Side-chain replacements in a nanobody directed at a sulfur carrier protein

The target was the molybdopterin synthase sulfur carrier subunit from Chitinophaga.

Target sequence: MPLTILCFGPVATITQQPRFEWPHAQDTASLQAALETRYPALQHTTYRMAVNKCLHNGVQSLEDGAEIALLPPFSGG

Starting nanobody, numbered sequentially rather than by an antibody scheme: QVQLQESGGGLVQAGGSLRLSCAASGSIPIDATMGWYRQAPGKQREFVAISILSLNVLAGSVKGRFTISRDNAKNTVYLQMNSLEPEDTAVYYCNVEDIYGNYWGQGTQVTVSA

Predicted starting complex, target first:
Amino acid sequence: MPLTILCFGPVATITQQPRFEWPHAQDTASLQAALETRYPALQHTTYRMAVNKCLHNGVQSLEDGAEIALLPPFSGG
Amino acid sequence: QVQLQESGGGLVQAGGSLRLSCAASGSIPIDATMGWYRQAPGKQREFVAISILSLNVLAGSVKGRFTISRDNAKNTVYLQMNSLEPEDTAVYYCNVEDIYGNYWGQGTQVTVSA
């Protein structure tokens, strides 16, 4: 099952889509690299990844059909 | 000009529950983030939960124990904290961020005793 990518704030402006599908990725680091290759402006944009509505520290493996939210940085940062 | 009023903090035994509320005054855009952060003594402030549009996101350390909800009609965000542990002891801050600014409450103390 493909991943679902949800885009918020500046990320949505870069991708021009609030939501799209992505074929697969092993983990959040691999996904980030692939997304930044496809959308180079993300390399200069601060954002965070939530996997299935949860933020974790560090790299997280991704299961089939995971929902990934690309969020603007939170306050304090 | 958003002002935040927090309530619901206090002292609770481990395993107990608390519900925090944060009411925001003034006009808040529909796409504003509302959420909760916490800071324990000697530690950096850390993310707990946010609500943005129809999406609720939790920190991994509290998923399964905490729930965030939002009542847009009342401009209020809630944090339901269940199965509290001593390491949840912190000052909890309400946060609202929109296109006009970034607003913080004064914080409410949550203390979880063993």
């Amino acid at each position: 099952m493909p991943l679902t990518i949800l885009c918020f704030g500046p990320v949505a402006t870069i991708t021009q889509q609030p939501r799209f599908e992505w074929p697969h990725a092993q983990d959040t680091a691999s996904l980030q690299a692939a997304l930044e290759t496809r959308y180079p402006a993300l390399q200069h944009t601060t954002y965070r990844m939530a996997v299935n509505k949860c933020l974790h520290n560090g790299v997280q493996s991704l299961e089939d059909g995971a929902e990934i939210a690309l969020l603007p940085p939170f306050s304090g940062g | 000009q958003v002002q935040l009023q927090e309530s619901g903090g206090g002292l609770v035994q481990a395993g107990g529950s608390l519900r925090l509320s944060c009411a925001a005054s003034g006009s808040i855009p529909i796409d504003a983030t509302m959420g909760w952060y916490r800071q324990a003594p000697g530690k950096q402030r850390e993310f707990v939960a946010i609500s943005i549009l129809s999406l609720n996101v939790l920190a991994g350390s509290v998923k399964g124990r905490f729930t965030i909800s939002r009542d847009n009609a009342k401009n209020t965000v809630y944090l339901q904290m269940n199965s509290l542990e001593p390491e949840d002891t912190a000052v909890y801050y309400c946060n609202v961020e929109d296109i006009y600014g970034n607003y913080w409450g004064q914080g409410t103390q949550v203390t979880v005793s063993a």

All structures and effects on binding were computed, and none was tested experimentally.

In the first round, L53H/V57L/E97D/N102M made predicted binding much worse than that of the starting design, which remained the reference. Originally, binder Leu53 lay against target Phe8, Val57 nestled among target Ala50, Lys53, Cys54, Leu55 and Leu71, and Glu97 and Asn102 hydrogen-bonded to target Ser75. The variant could not be placed reliably, so the loss could not be traced to any one contact.

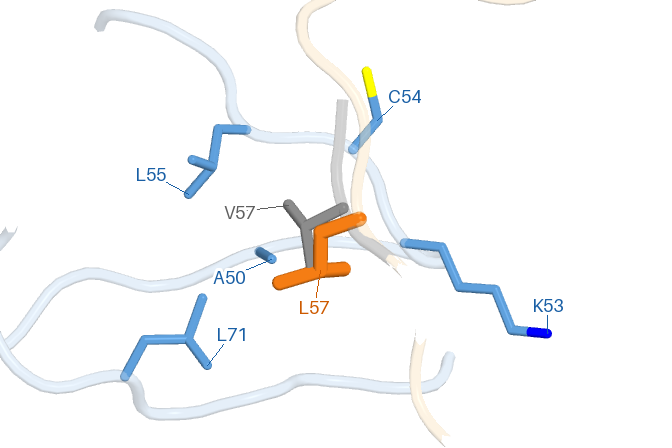
V57L beside target Ala50, Cys54 and Leu71, with the old side chain gray, the new one orange and target residues blue. Each close-up shows one of several predicted models, with close polar atoms joined by dashes; only those that persist from model to model count as bonds in the text.

In silico, the affinity of S54G/E97D/D98S/N102D improved, and this variant became the reference. Binder positions 54 and 98 made no stable contact before or after, while Asp97 and Asp102 in CDR3 retained the hydrogen bonds to target Ser75. Carboxylates are good acceptors for a serine hydroxyl, but the unchanged contacts did not explain the gain.

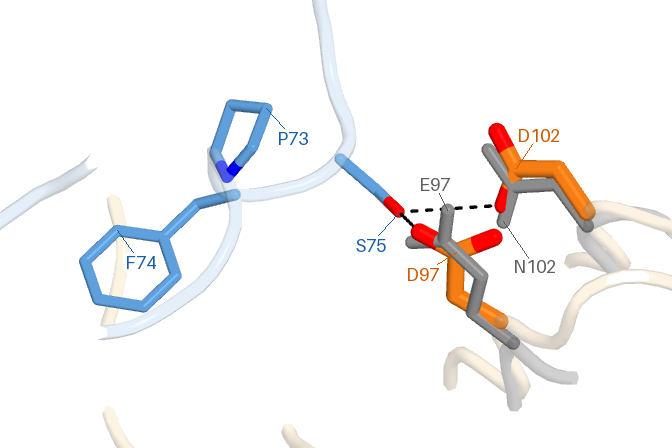
E97D and N102D near target Pro73, Phe74 and Ser75.

The replacement T33I was predicted to enhance affinity and was carried forward. In CDR1, threonine had made no lasting contact, whereas isoleucine grazed target Pro72, Pro73 and Phe74, a nonpolar stretch that plausibly suited it better. Binder Tyr37 also shifted its packing from target Phe74 to Gly76, and binder Asn95 lost a hydrogen bond to target Ser75.

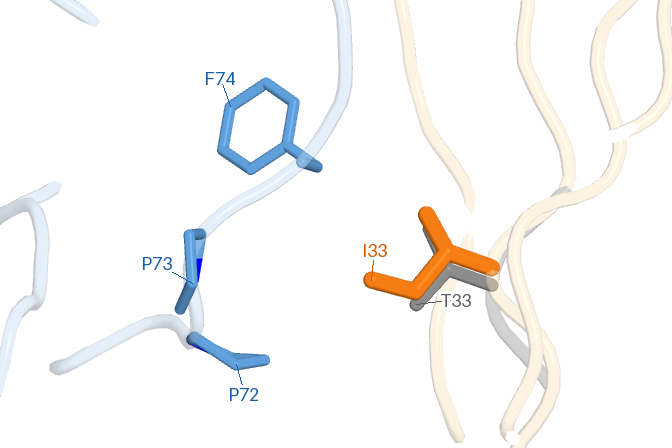
T33I beside target Pro72, Pro73 and Phe74.

For V57K/D102Y, the computed verdict was a severely impaired binder. No reliable complex emerged. Lysine would have brought a long, charged side chain where valine had fitted against target Ala50, Lys53, Cys54 and Leu55, and tyrosine removed a carboxylate partner of target Ser75; either could have contributed.

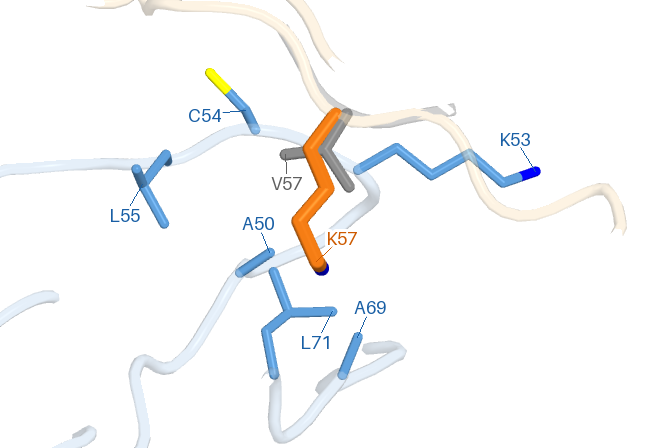
V57K laid onto the earlier design's pose, near target Ala50, Lys53 and Leu55.

When it came to I33L/I52F/N56D/D102S, predicted binding fell sharply. Binder Leu33 rested on target Phe74, and Phe52 added target Leu71 to the isoleucine's contacts with Phe8 and Pro72. Binder Asp56 still only brushed target Lys53, and Ser102 kept the bond to target Ser75, which binder Asp97 engaged more closely. These contacts offered no clear reason for the decline.

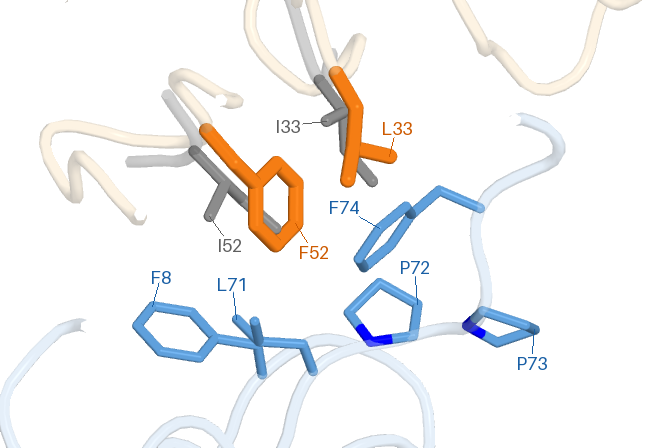
I52F and I33L with target Phe8, Leu71, Pro72 and Phe74.

The modelled affinity of I50V declined relative to the reference. Both side chains at this CDR2 position met target Phe74, but valine is one carbon smaller and may have covered the ring less completely.

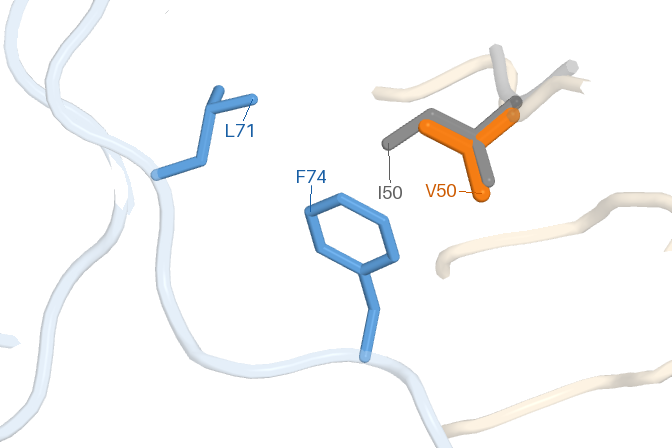
I50V beside target Leu71 and Phe74.

The prediction classed I52P as strongly affinity-reducing. Isoleucine had bridged target Phe8 and Pro72, and the variant had no dependable binding mode. Proline has less reach and constrains the backbone, so it may have distorted CDR2.

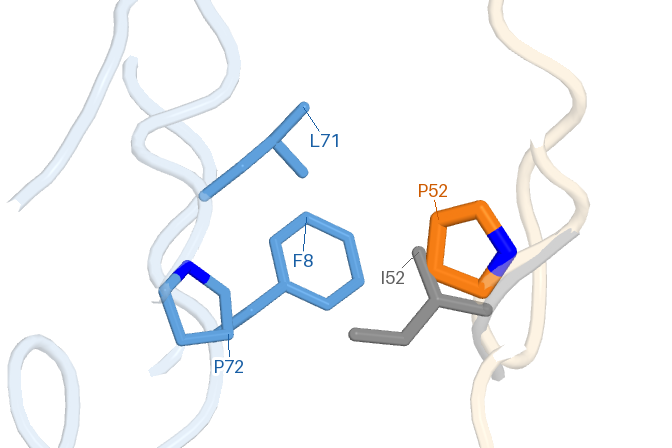
I52P near target Phe8, Leu71 and Pro72.

The round testing L55M yielded a binder predicted to be weaker. Methionine preserved the leucine's contacts with target Phe8 and Lys53, but binder Ile52 no longer packed against that phenylalanine. The cost may therefore have arisen through a neighbour.

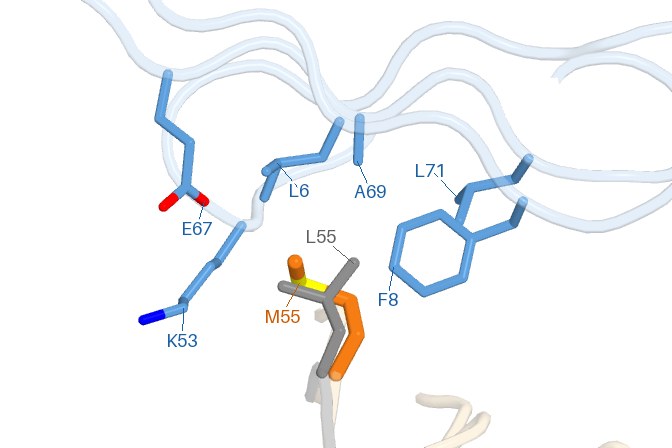
L55M with target Leu6, Phe8, Lys53 and Glu67.

With I28V/D102N, predicted binding stayed about where it was, and the reference was kept. Binder position 28 had no persistent contact in either form, and Asn102 bonded to target Ser75 as aspartate had, suggesting that the charge there was dispensable.

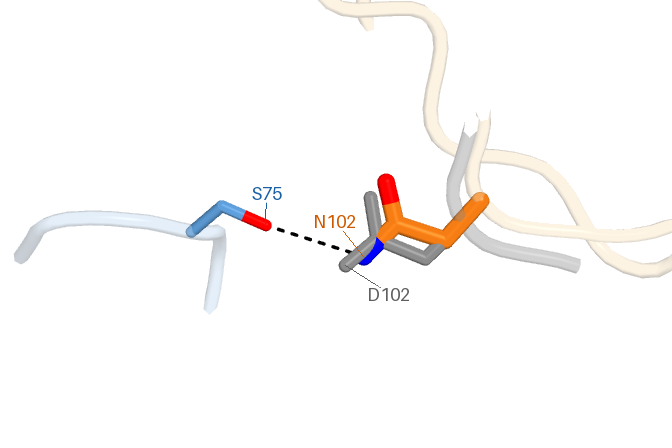
D102N beside target Ser75.

Computed affinity for I50F/L53D/V57I/D102A dropped far below the reference. Binder Phe50 reached target Leu71 as well as Phe74, but binder Phe47 lost its hold on the latter. Asp53 set a charge against the ring of target Phe8, Ile57 lacked the valine's contact with target Cys54, and Ala102 gave up the hydrogen bond to target Ser75. Any of these might have outweighed a new bond from binder Asp97 to that serine's backbone.

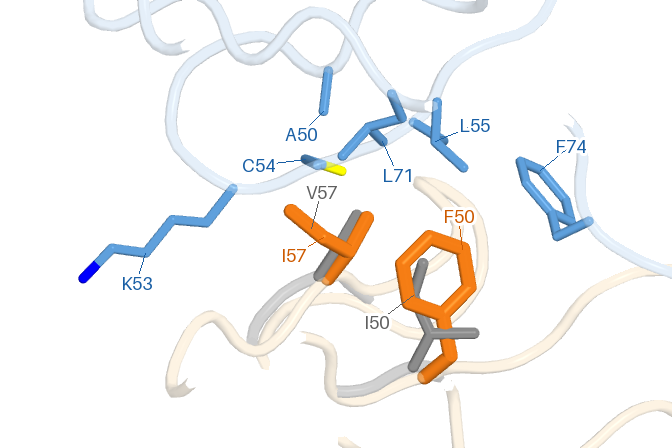
V57I and I50F among target Ala50, Cys54, Leu71 and Phe74.

The I50M/I52Y mutant was classified computationally as greatly reducing affinity. Binder Met50 stayed on target Phe74, Tyr52 added target Leu71 to Phe8 and Pro72, and Asp97 gained a bond to the backbone of target Ser75. The contacts left the loss unexplained, although both variants with an aromatic residue at binder position 52 had fared badly, hinting at crowding.

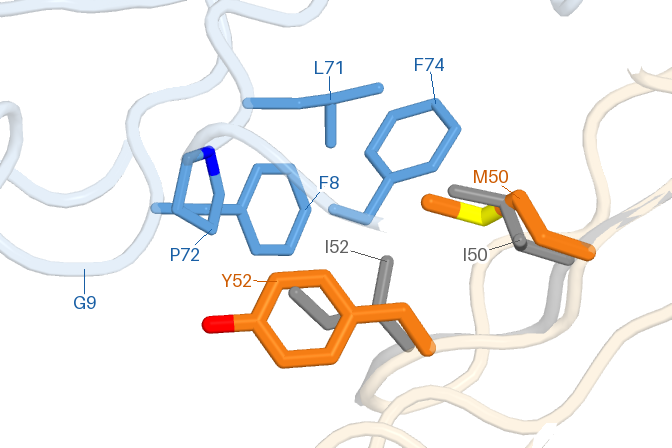
I52Y and I50M with target Phe8, Leu71, Pro72 and Phe74.

The modelled verdict on I33V/L53Y/N95Q/D97Y was a much poorer binder, with no trustworthy placement on the target. In the reference, binder Leu53 had covered target Phe8, while Ile33, Asn95 and Asp97 lay along the target loop from Pro72 to Ser75. Larger residues at 95 and 97 may have obstructed that loop, though neither was tested alone.

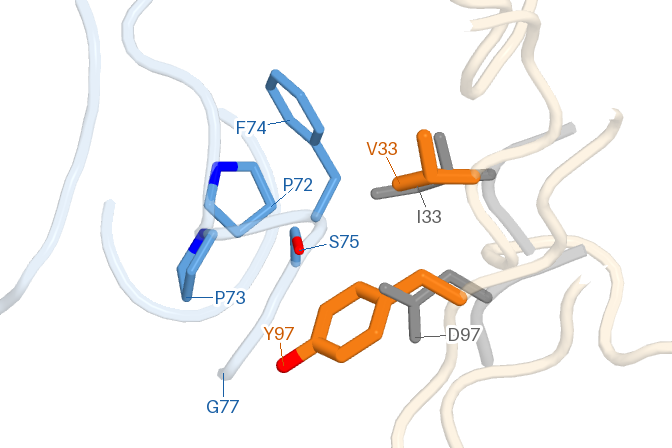
D97Y and I33V near target Pro72, Pro73, Phe74 and Ser75.

As for I33F/L53A/N56W/N95Q, expected binding became far worse. Binder Phe33 pressed against target Leu71, Pro72 and Phe74, and Trp56 against target Lys53, while the light contact at position 95 moved from target Ser75 to Phe74. However, binder Ala53 no longer reached target Phe8, Ile52 left target Pro72, and Asp102 lost its bond to target Ser75. The added aromatic packing apparently did not compensate.

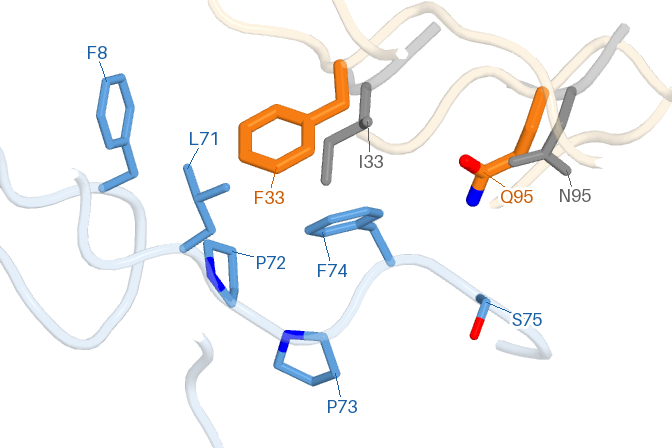
I33F and N95Q beside target Leu71, Pro72, Phe74 and Ser75.

In silico, the affinity of L58P declined steeply. The backbone of binder Leu58 had hydrogen-bonded to the backbones of target Lys53 and Leu55, whereas proline merely skimmed that segment. Proline lacks an amide hydrogen, so disruption of this main-chain pairing was the likely cause.

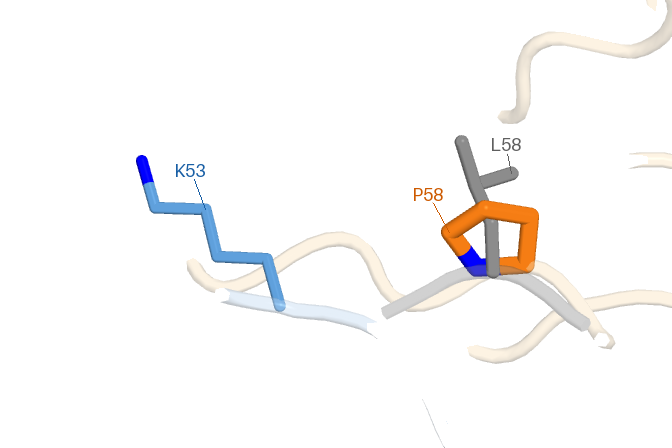
L58P beside target Lys53.

I33W/I50Y/L55T/V57Y was predicted to be strongly affinity-reducing, and its position on the target was uncertain. Large aromatics replaced binder Ile33 and Ile50, both near target Phe74, and Val57, against target Ala50 and Cys54. Threonine also shortened the side chain facing target Phe8 and Lys53. Overfilling was a plausible but unproven explanation.

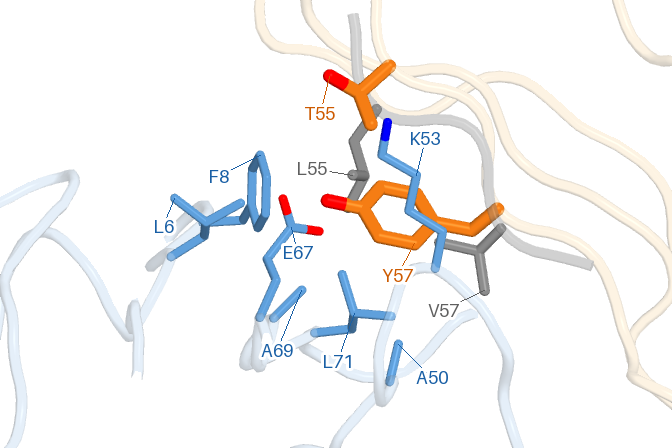
V57Y and L55T near target Phe8, Ala50, Lys53 and Leu71.

For I52V/D102F, the prediction was a greatly weakened binder. Val52 only glanced against target Phe8 and Leu71, where isoleucine had sat firmly on Phe8 and Pro72. Binder Phe102 traded the hydrogen bond to target Ser75 for packing against Phe74. Binder Ile50 lost that phenylalanine, and binder Tyr37 and Trp104 their packing on the serine, suggesting that the target's tail had shifted.

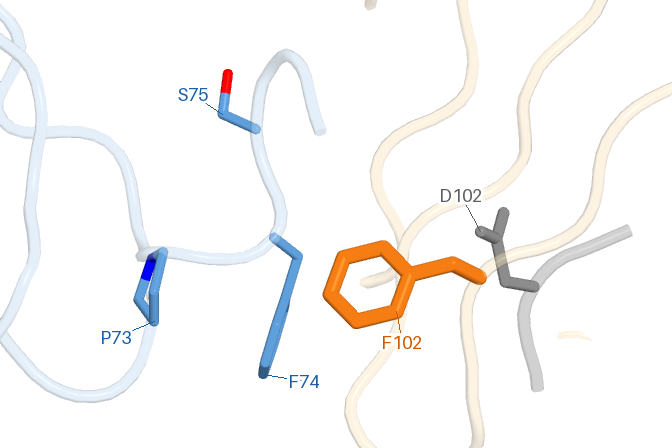
D102F with target Pro73, Phe74 and Ser75.

When it came to I99P/D102N, modelled binding was essentially unchanged, and the reference stood. Neither residue at binder position 99 engaged the target consistently, and Asn102 again maintained the bond to target Ser75.

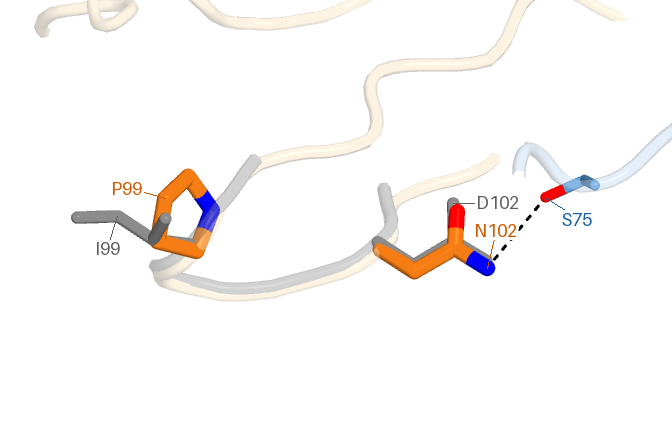
D102N and I99P with target Ser75.

The computed affinity of L55Y/A59W rose above the reference, and both replacements were retained. Binder Tyr55 kept the leucine's contacts with target Phe8 and Lys53, extended to target Leu6, Glu67 and Ala69, and hydrogen-bonded to the glutamate, as neither leucine nor methionine could. Binder Trp59 lay across target Leu55, His56 and Asn57, where alanine had scarcely reached the surface. Binder Asp97 also gained a bond to the backbone of target Ser75. Both rings seemed to widen the interface without displacing existing contacts, but their contributions were not separated.

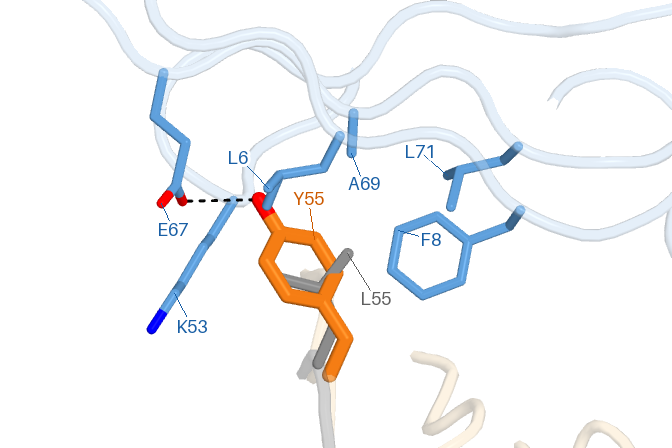
L55Y among target Leu6, Phe8, Lys53, Glu67 and Ala69.

Against this new reference, W59K/N95W was classed as affinity-reducing in the prediction. Binder Lys59 kept only a faint contact with target Leu55, giving up target His56 and Asn57. Binder Trp95 packed against target Phe74 where asparagine had grazed Ser75, and binder Asp97 and Asp102 lost their hydrogen bonds to that serine. Either loss could have accounted for the result.

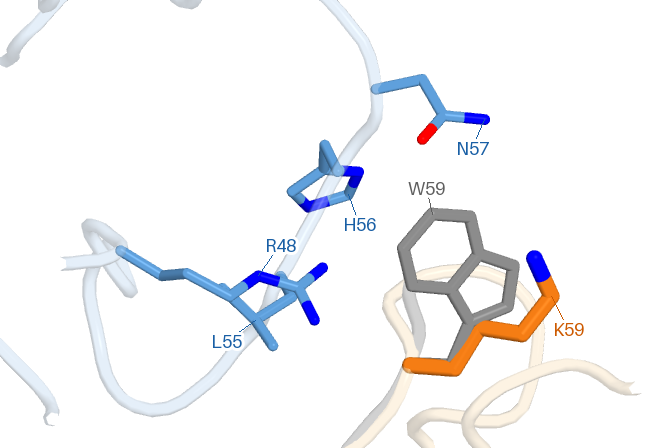
W59K near target Leu55, His56 and Asn57.

The best design overall carried T33I/S54G/L55Y/A59W/E97D/D98S/N102D. Its interface was modelled with confidence, and it was predicted to bind far better than the starting nanobody.

Final sequence: QVQLQESGGGLVQAGGSLRLSCAASGSIPIDAIMGWYRQAPGKQREFVAISILGYNVLWGSVKGRFTISRDNAKNTVYLQMNSLEPEDTAVYYCNVDSIYGDYWGQGTQVTVSA

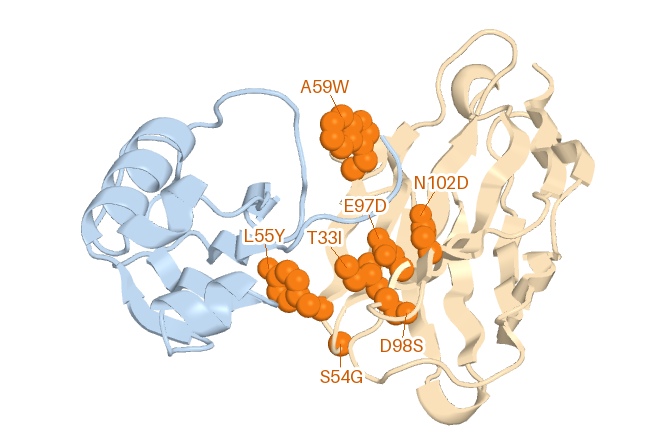
The final complex, with the target pale blue, the binder pale orange and side chains differing from the start as orange spheres.

The predictions favored a binder that paired its backbone, at Leu58 and Gly60, with the target segment from Lys53 to Leu55, and that covered the nearby nonpolar surface with moderately sized aliphatic side chains. Binder Ile33 and Ile50 joined framework Phe47 around target Phe74, Ile52 met target Phe8 and Pro72, and Val57 fitted against target Ala50, Cys54, Leu55 and Leu71. Larger rings were favored as a pair at binder positions 55 and 59, with tyrosine reaching target Glu67 and tryptophan covering target His56. Target Ser75, flanked by binder Tyr37 and Trp104, was best served by short hydrogen-bond acceptors: aspartate at 97 and either aspartate or asparagine at 102.

The predictions disfavored proline at binder positions 52 and 58, valine at 50 and methionine at 55. Variants with aromatics at 33, 50, 52, 95, 97 or 102, or with anything larger than valine at 57, also fared poorly, although those replacements were only examined in combination with others.